# Tuning a minibinder against prephenate dehydratase

## The target and its site

The target is prephenate dehydratase, an enzyme of phenylalanine biosynthesis.

Target sequence: MPGTPPTRFVYLGPEGTFAEQALRTVPAAEHGTRTPARSVGEALESVRAGDADAALVPMENSIGGAVGVTLDELAEGEPLVITREVILPVEFVLGARPGTPLAAVRSVAAHPQASTQCRGWLHTYLPDAVVVDVLSNGAAAAGAAAGEYDAAICAPVGAARHRLAVLADKIADHPDAVTRFALLSRPGPPPPPTGDDVTSLAVYIAHDRVGALLSVLMELAVRGVNLTRIESRPTGEALGRYVFFLDCTGHVADVRLGEALQGLRRVCADVRFLGSYPRHRWAEGAGERPVPRPPACRTPTTPTRRPGWPGYAPAS

The site combines a helix with the loop and strands beside it. The target helix presents a largely hydrophobic face made of V210, L213, L214, L217, M218, A221 and V222. A loop carrying N226 and L227 leads into a strand bearing T228, R229, I230 and S232, and another strand supplies the aromatic Y242 and F244.

Starting binder: MLLELAKDPRARRNFGKIASQDLPGLVEIFRRLGEESEGKEEYWEEIIEDMREIVEEYEEAER

In silico complex, binder last:
Amino acid sequence: MPGTPPTRFVYLGPEGTFAEQALRTVPAAEHGTRTPARSVGEALESVRAGDADAALVPMENSIGGAVGVTLDELAEGEPLVITREVILPVEFVLGARPGTPLAAVRSVAAHPQASTQCRGWLHTYLPDAVVVDVLSNGAAAAGAAAGEYDAAICAPVGAARHRLAVLADKIADHPDAVTRFALLSRPGPPPPPTGDDVTSLAVYIAHDRVGALLSVLMELAVRGVNLTRIESRPTGEALGRYVFFLDCTGHVADVRLGEALQGLRRVCADVRFLGSYPRHRWAEGAGERPVPRPPACRTPTTPTRRPGWPGYAPAS
Amino acid sequence: MLLELAKDPRARRNFGKIASQDLPGLVEIFRRLGEESEGKEEYWEEIIEDMREIVEEYEEAER
Repeated sequence: MPGTPPTRFVYLGPEGTFAEQALRTVPAAEHGTRTPARSVGEALESVRAGDADAALVPMENSIGGAVGVTLDELAEGEPLVITREVILPVEFVLGARPGTPLAAVRSVAAHPQASTQCRGWLHTYLPDAVVVDVLSNGAAAAGAAAGEYDAAICAPVGAARHRLAVLADKIADHPDAVTRFALLSRPGPPPPPTGDDVTSLAVYIAHDRVGALLSVLMELAVRGVNLTRIESRPTGEALGRYVFFLDCTGHVADVRLGEALQGLRRVCADVRFLGSYPRHRWAEGAGERPVPRPPACRTPTTPTRRPGWPGYAPAS
Repeated sequence: MLLELAKDPRARRNFGKIASQDLPGLVEIFRRLGEESEGKEEYWEEIIEDMREIVEEYEEAER
């Protein structure tokens, strides 16, 4: 008989964010409660306190990189474990209250990672608009709907929930960009191995043991453990330690990975296990997370009108 | 020391694959470690150059 499935989910809100969209892909969440939190810290504290069973928070964007607040919470808070990852395409829109002409937009609310991913578009089409940093893409949409900003960069679902008109869609500079979300629970047995799993770790290296990072990479390399992500966080420096987050192919029950973990514990000040969980599977049967491809470079030699290129556009 | 990888071609390739994930980030980290490690700055610059070489070898082999 399986254990009690999680029924109380929290996500980085407000409603209409990519985090809600990602949570809606988790089968158990379809029949459970889904509650927005005001911050990643609040979401994770709800799980630690037992007020929620699991939290869905962003871990990484393929263009903007790691979500620092999430990593800091995983490294410095009471332990949580990843039981599932969800990867969504990043398909930003520019939303505004209905009737707003694009030329009238003077302020654009966005999470910094969203505005970074739309920088080329903004520079081309709204060069004079002020970009205002907000806490989430959902908050950006809500603010634009409330008239606090002329427009917002947000997910399509966020624009729809707040009844924003879509002034432009697919405005991200990199069409293959994705965001990886983690479903975090209180510590417990990891999901069973699937044969296609990810293991996440935090390793802590004392400042006076600077060679340990090299030793970490060597322990993985000599055992053939495939490291798919490494990220450092400066926040641990205040405690006299460097913190590195590692994603490895494999499950903690695999012998090679277990031996590598023992090696890491010998060379690091500490090692925190962050979970072994199934690799996200794309609907088309694709493998691992997509690698962003470079934007196509369009040559201006074609005489026909082509959308999206300034040399093609009438306004130049 | 990355010289140990000269004796194990599979480990050298695996290290190159690992480091290629974010070579600029790793270079920055190792440079900071060198700056914070009195008297070891040249050692860490040597590690950085070895790492670059291993990554270049990996990327060339993948072409």

The binder has 63 residues, so every residue numbered above 200 belongs to the target. Its second helix supplies most of the interface, with additional contacts from the first and third. All structures and binding outcomes described here are computed, with none measured in the lab. Each round makes one mutation in the working design, meaning the best variant so far, and compares the result with it.

## Round 1: N14W

The N14W variant is predicted to bind more weakly than the starting design. In the binder's second helix, N14 rests against target A221 and hydrogen bonds to its backbone. With tryptophan there, the binder cannot be placed reliably. A bulky indole is probably a poor substitute for a small amide so close to the target's main chain, and N14 stays.

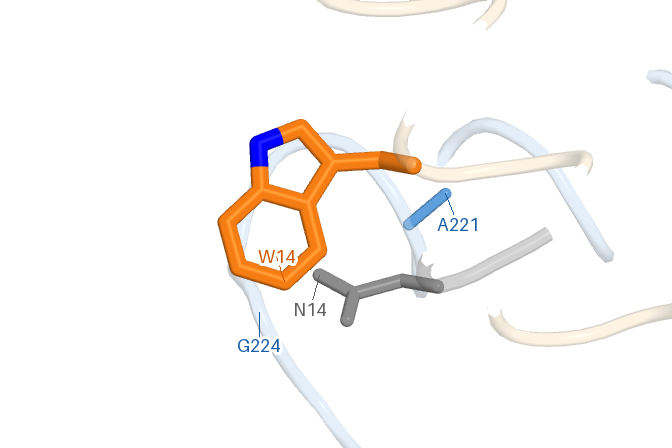
N14W near target A221 and G224, with the old side chain in gray, the new one in orange and target residues in blue. Only one of the repeated predictions is pictured each time, with dashes for its possible hydrogen bonds; the description keeps to bonds found in a majority of the models.

## Round 2: I47L

With I47L, the binder ranks below the working design in predicted binding. I47, in the third helix, lies against target L214, whereas the leucine variant has no well-defined docking position. The two side chains are equal in size and both hydrophobic, which suggests that the position of the branch matters here. Isoleucine is retained.

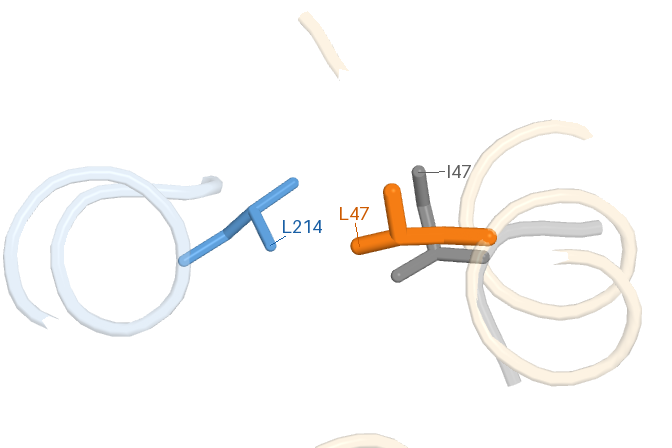
I47L beside target L214.

## Round 3: A11R

With A11R, the binder's hold on the target is predicted to loosen. The methyl group of A11, in the second helix, meets target V222. Arginine leaves the binding arrangement uncertain, plausibly because a long, charged side chain fits badly into this small nonpolar contact. The mutation is dropped.

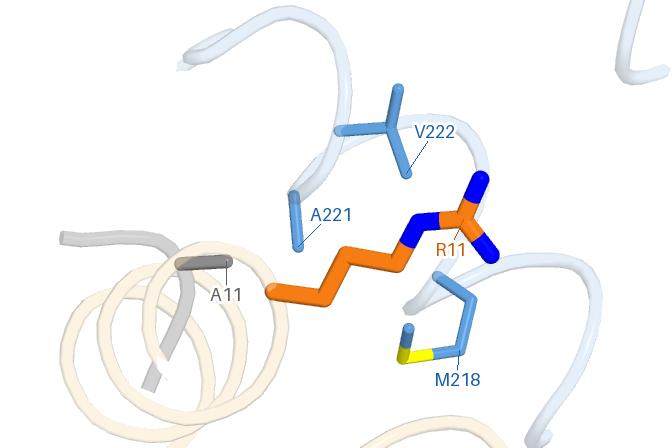
A11R with target M218, A221 and V222.

## Round 4: N14Y

The computed effect of N14Y on binding is detrimental. Tyrosine removes the amide that bonds to the backbone of target A221, and no dependable complex emerges. Both aromatic replacements at this position fare worse, consistent with a need for asparagine's compact size, its hydrogen bond or both. The working design keeps N14.

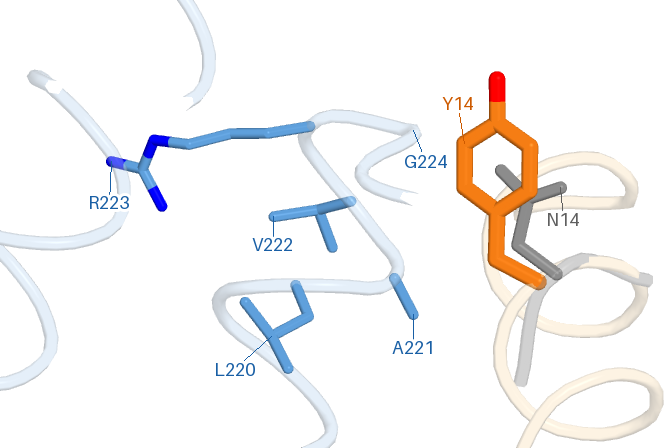
N14Y, laid onto the earlier design's pose, beside target residues L220 through G224.

## Round 5: F15V

Modelling F15V suggests poorer binding to the target. From the second helix, the F15 ring spreads across target L214, L217, M218 and A221. Valine is also hydrophobic but is probably too short to cover that patch, and the variant's placement is unresolved. F15 remains.

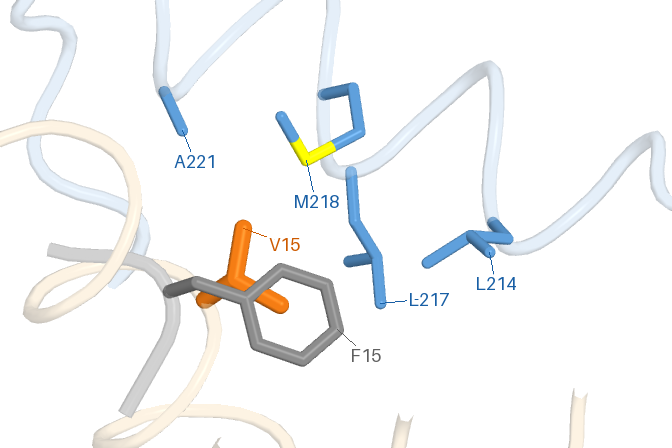
F15V facing target L214, L217, M218 and A221.

## Round 6: L5F

L5F is predicted to strengthen binding. In the first helix, L5 touches target M218, while phenylalanine keeps that contact and extends to A221 and V222. The broad ring seems well suited to this nonpolar end of the target helix.

The binder also shifts, bringing its K17 against target N226, Q21 against T228 and L26 against L217. The benefit may therefore come partly from how the whole binder now sits. The L5F variant becomes the working design.

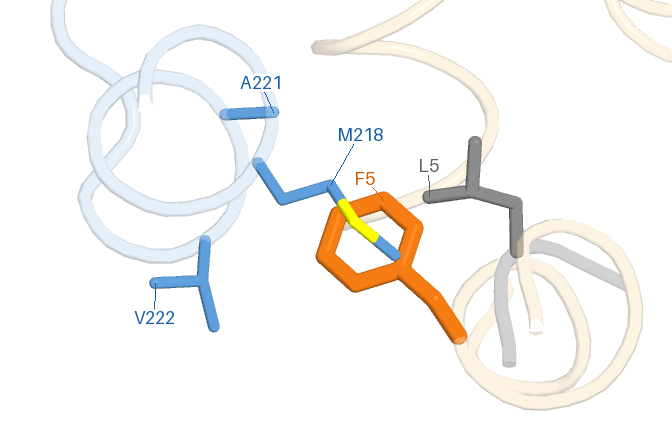
L5F alongside target M218, A221 and V222.

## Round 7: I29L

The I29L variant is expected to bind far more weakly than the working design. I29, in the second helix, bridges L213 on the target helix and F244 on a target strand. With leucine, no convincing bound arrangement appears. As at position 47, a seemingly conservative swap may disturb a fit that depends on shape, so I29 is kept.

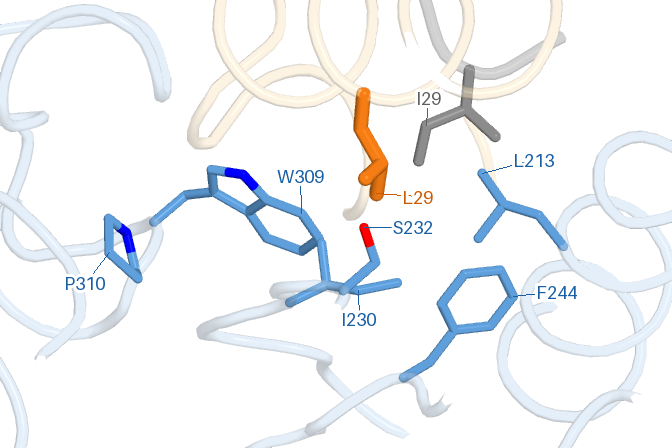
I29L among target L213, I230, S232 and F244.

## Round 8: E36W

With E36W, the binder ranks far below the working design in computed binding. At the end of the second helix, E36 hydrogen bonds to target Y242. Tryptophan cannot accept a hydrogen bond as a carboxylate does, and it needs much more room. Either difference could be responsible, since the variant's position is too uncertain to separate them. E36 stays.

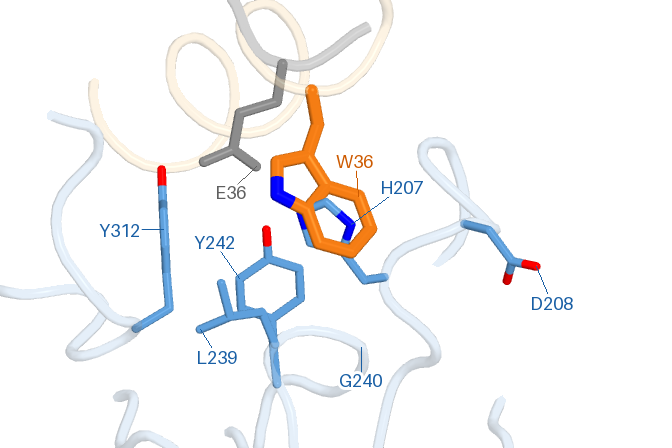
E36W, laid onto the earlier design's pose, near target D208, L239 and Y242.

## Round 9: F5I

With F5I, the binder's modelled hold loosens greatly. Isoleucine keeps the contact with target M218 but gives up A221 and V222. The binder shifts and its K17 leaves target N226. New contacts from F15 to M218, I29 to I230 and L33 to L213 apparently do not compensate.

Leucine and isoleucine both reach only M218 and both rank below phenylalanine, which supports the idea that the ring's reach is what helps. F5 is retained.

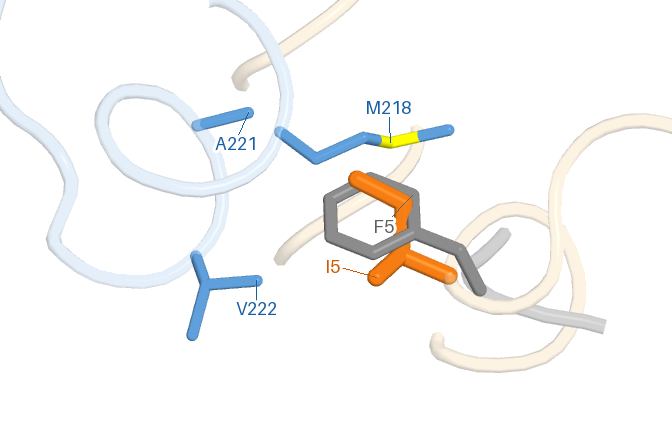
F5I next to target M218, A221 and V222.

## Round 10: S37M

The expected effect of S37M on binding is unfavorable. S37, in the loop after the second helix, only grazes target V210. Methionine settles against that valine, and the binder shifts. Fuller hydrophobic contact would ordinarily look useful, so the contacts do not explain this result. Serine stays.

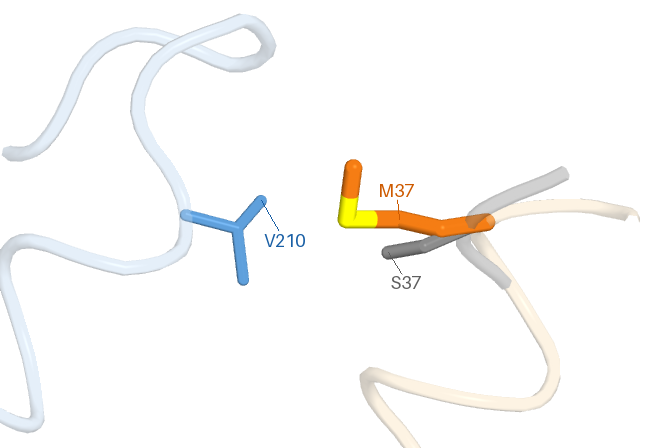
S37M near target V210, with the old binder laid onto the new pose.

## Round 11: Q21N

Modelling Q21N suggests essentially unchanged binding. Q21, in the second helix, leans on target T228. The shorter asparagine preserves that contact and adds hydrogen bonds to target N226 and the backbone of L227. Binder I18 also gains contact with N226, and I29 with I230.

These additions bring no clear benefit, perhaps because polar groups must give up bonds to water before bonding to each other. The working design keeps Q21.

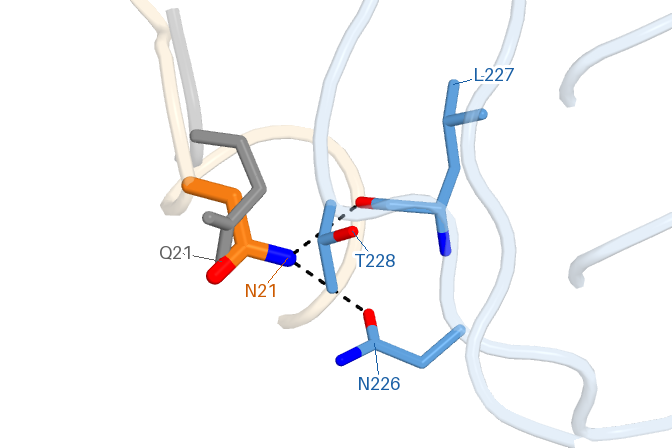
Q21N with target N226, L227 and T228.

## Round 12: F30Y

F30Y is predicted to weaken binding sharply. F30, in the second helix, nestles against target L213, L214 and L217, while the tyrosine variant cannot be docked with confidence. Tyrosine adds only a hydroxyl, but leucine side chains offer it no hydrogen bonding partner, so burying it there is probably costly. F30 remains.

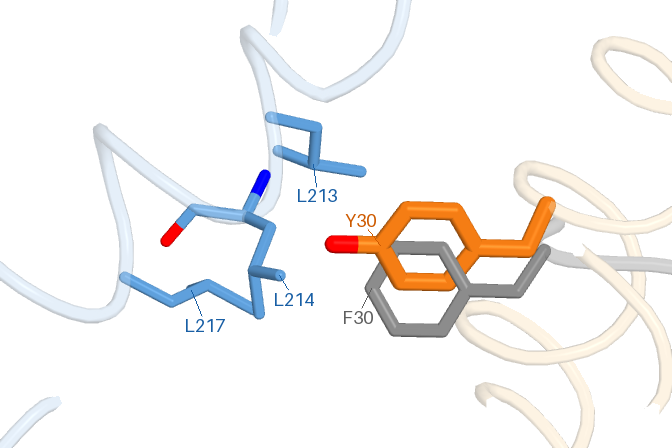
F30Y against target L213, L214 and L217.

## Round 13: D22N

The D22N variant is predicted to bind far more strongly than the working design. D22, in the second helix, has no consistent contact with the target. Asparagine hydrogen bonds to the backbone of target L227 and R229 and rests against I230.

The two side chains are nearly the same size, but aspartate's carboxylate can only accept hydrogen bonds. Asparagine's neutral amide can both donate and accept, and is easier to remove from water. That probably suits the exposed main chain where the target loop becomes a strand.

The binder shifts as well. Its Q21 trades contact with target T228 for a hydrogen bond to N226, I29 reaches I230, F30 reaches V210, and W44 leaves G211. D22N joins L5F in the working design.

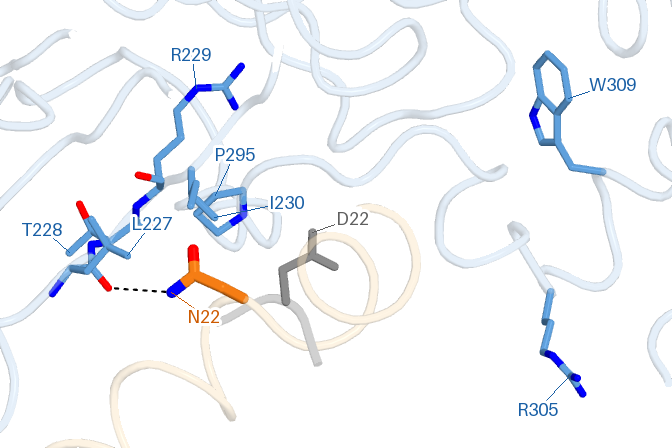
D22N beside target L227, T228, R229 and I230.

## Round 14: L33S

With L33S, the binder is expected to fall far below the working design. L33, in the second helix, sits among target R209, L213, Y242 and F244. Serine merely brushes V210, and binder F30 loses its contact with target L217. A small polar residue presumably leaves this mostly hydrophobic space underfilled, so L33 is kept.

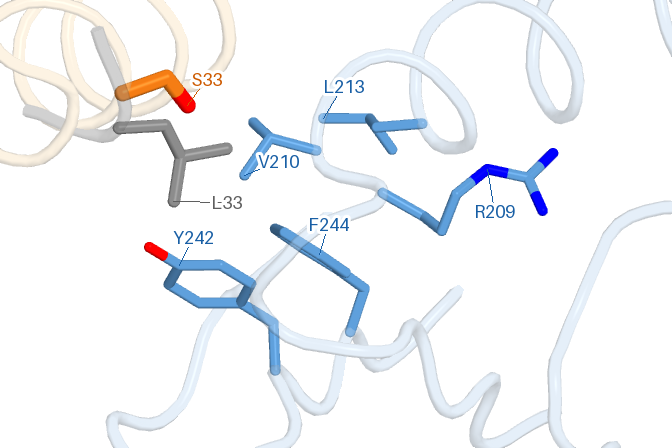
L33S among target R209, V210, L213, Y242 and F244.

## Round 15: W44A

With W44A, the binder's hold is predicted to tighten. Position 44, in the third helix, touches target V210 whether it carries tryptophan or alanine. With alanine, K40 in the neighboring binder loop also forms a salt bridge with target D208. The large ring appears unnecessary, and removing it may let this charged pair approach. W44A is carried forward.

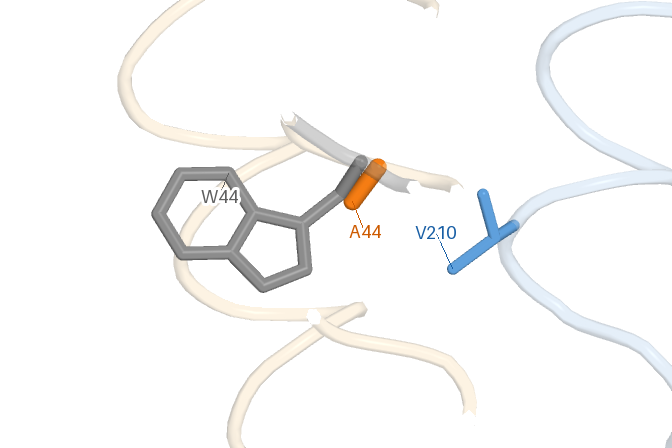
W44A next to target V210.

## The resulting design: L5F+D22N+W44A

The best design overall is L5F+D22N+W44A. It ranks far above the start in predicted binding, and its interface is modelled with confidence.

Final sequence: MLLEFAKDPRARRNFGKIASQNLPGLVEIFRRLGEESEGKEEYAEEIIEDMREIVEEYEEAER

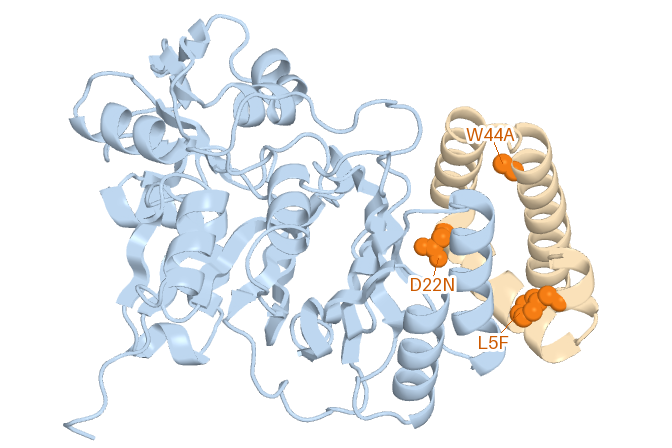
The whole final complex, with the target in pale blue, the binder in pale orange and the side chains changed by L5F+D22N+W44A as orange spheres.

## What this target wants from a binder

The predictions favor a closely fitted hydrophobic center. Phenylalanines at binder positions 5, 15 and 30 cover the target helix from V222 back to V210. I29 and L33 link that helix to the strands around target F244, and I47 meets target L214.

Around this center, they favor specific polar partners: asparagine at 14 for the backbone of target A221, asparagine at 22 for the backbone of L227 and R229, and glutamate at 36 for Y242. Alanine is preferred to tryptophan at 44, where it accompanies the salt bridge from binder K40 to target D208. Position 21 accepts either glutamine or asparagine, at least alongside D22.

The same predictions argue against aromatic bulk at 14 or 36, arginine at 11, methionine at 37, aspartate at 22 and a hydroxyl on the ring at 30. They also disfavor smaller side chains at 5, 15 and 33, and leucine in place of isoleucine at 29 or 47. At this site, a hydrophobic side chain appears to need a matching shape as well.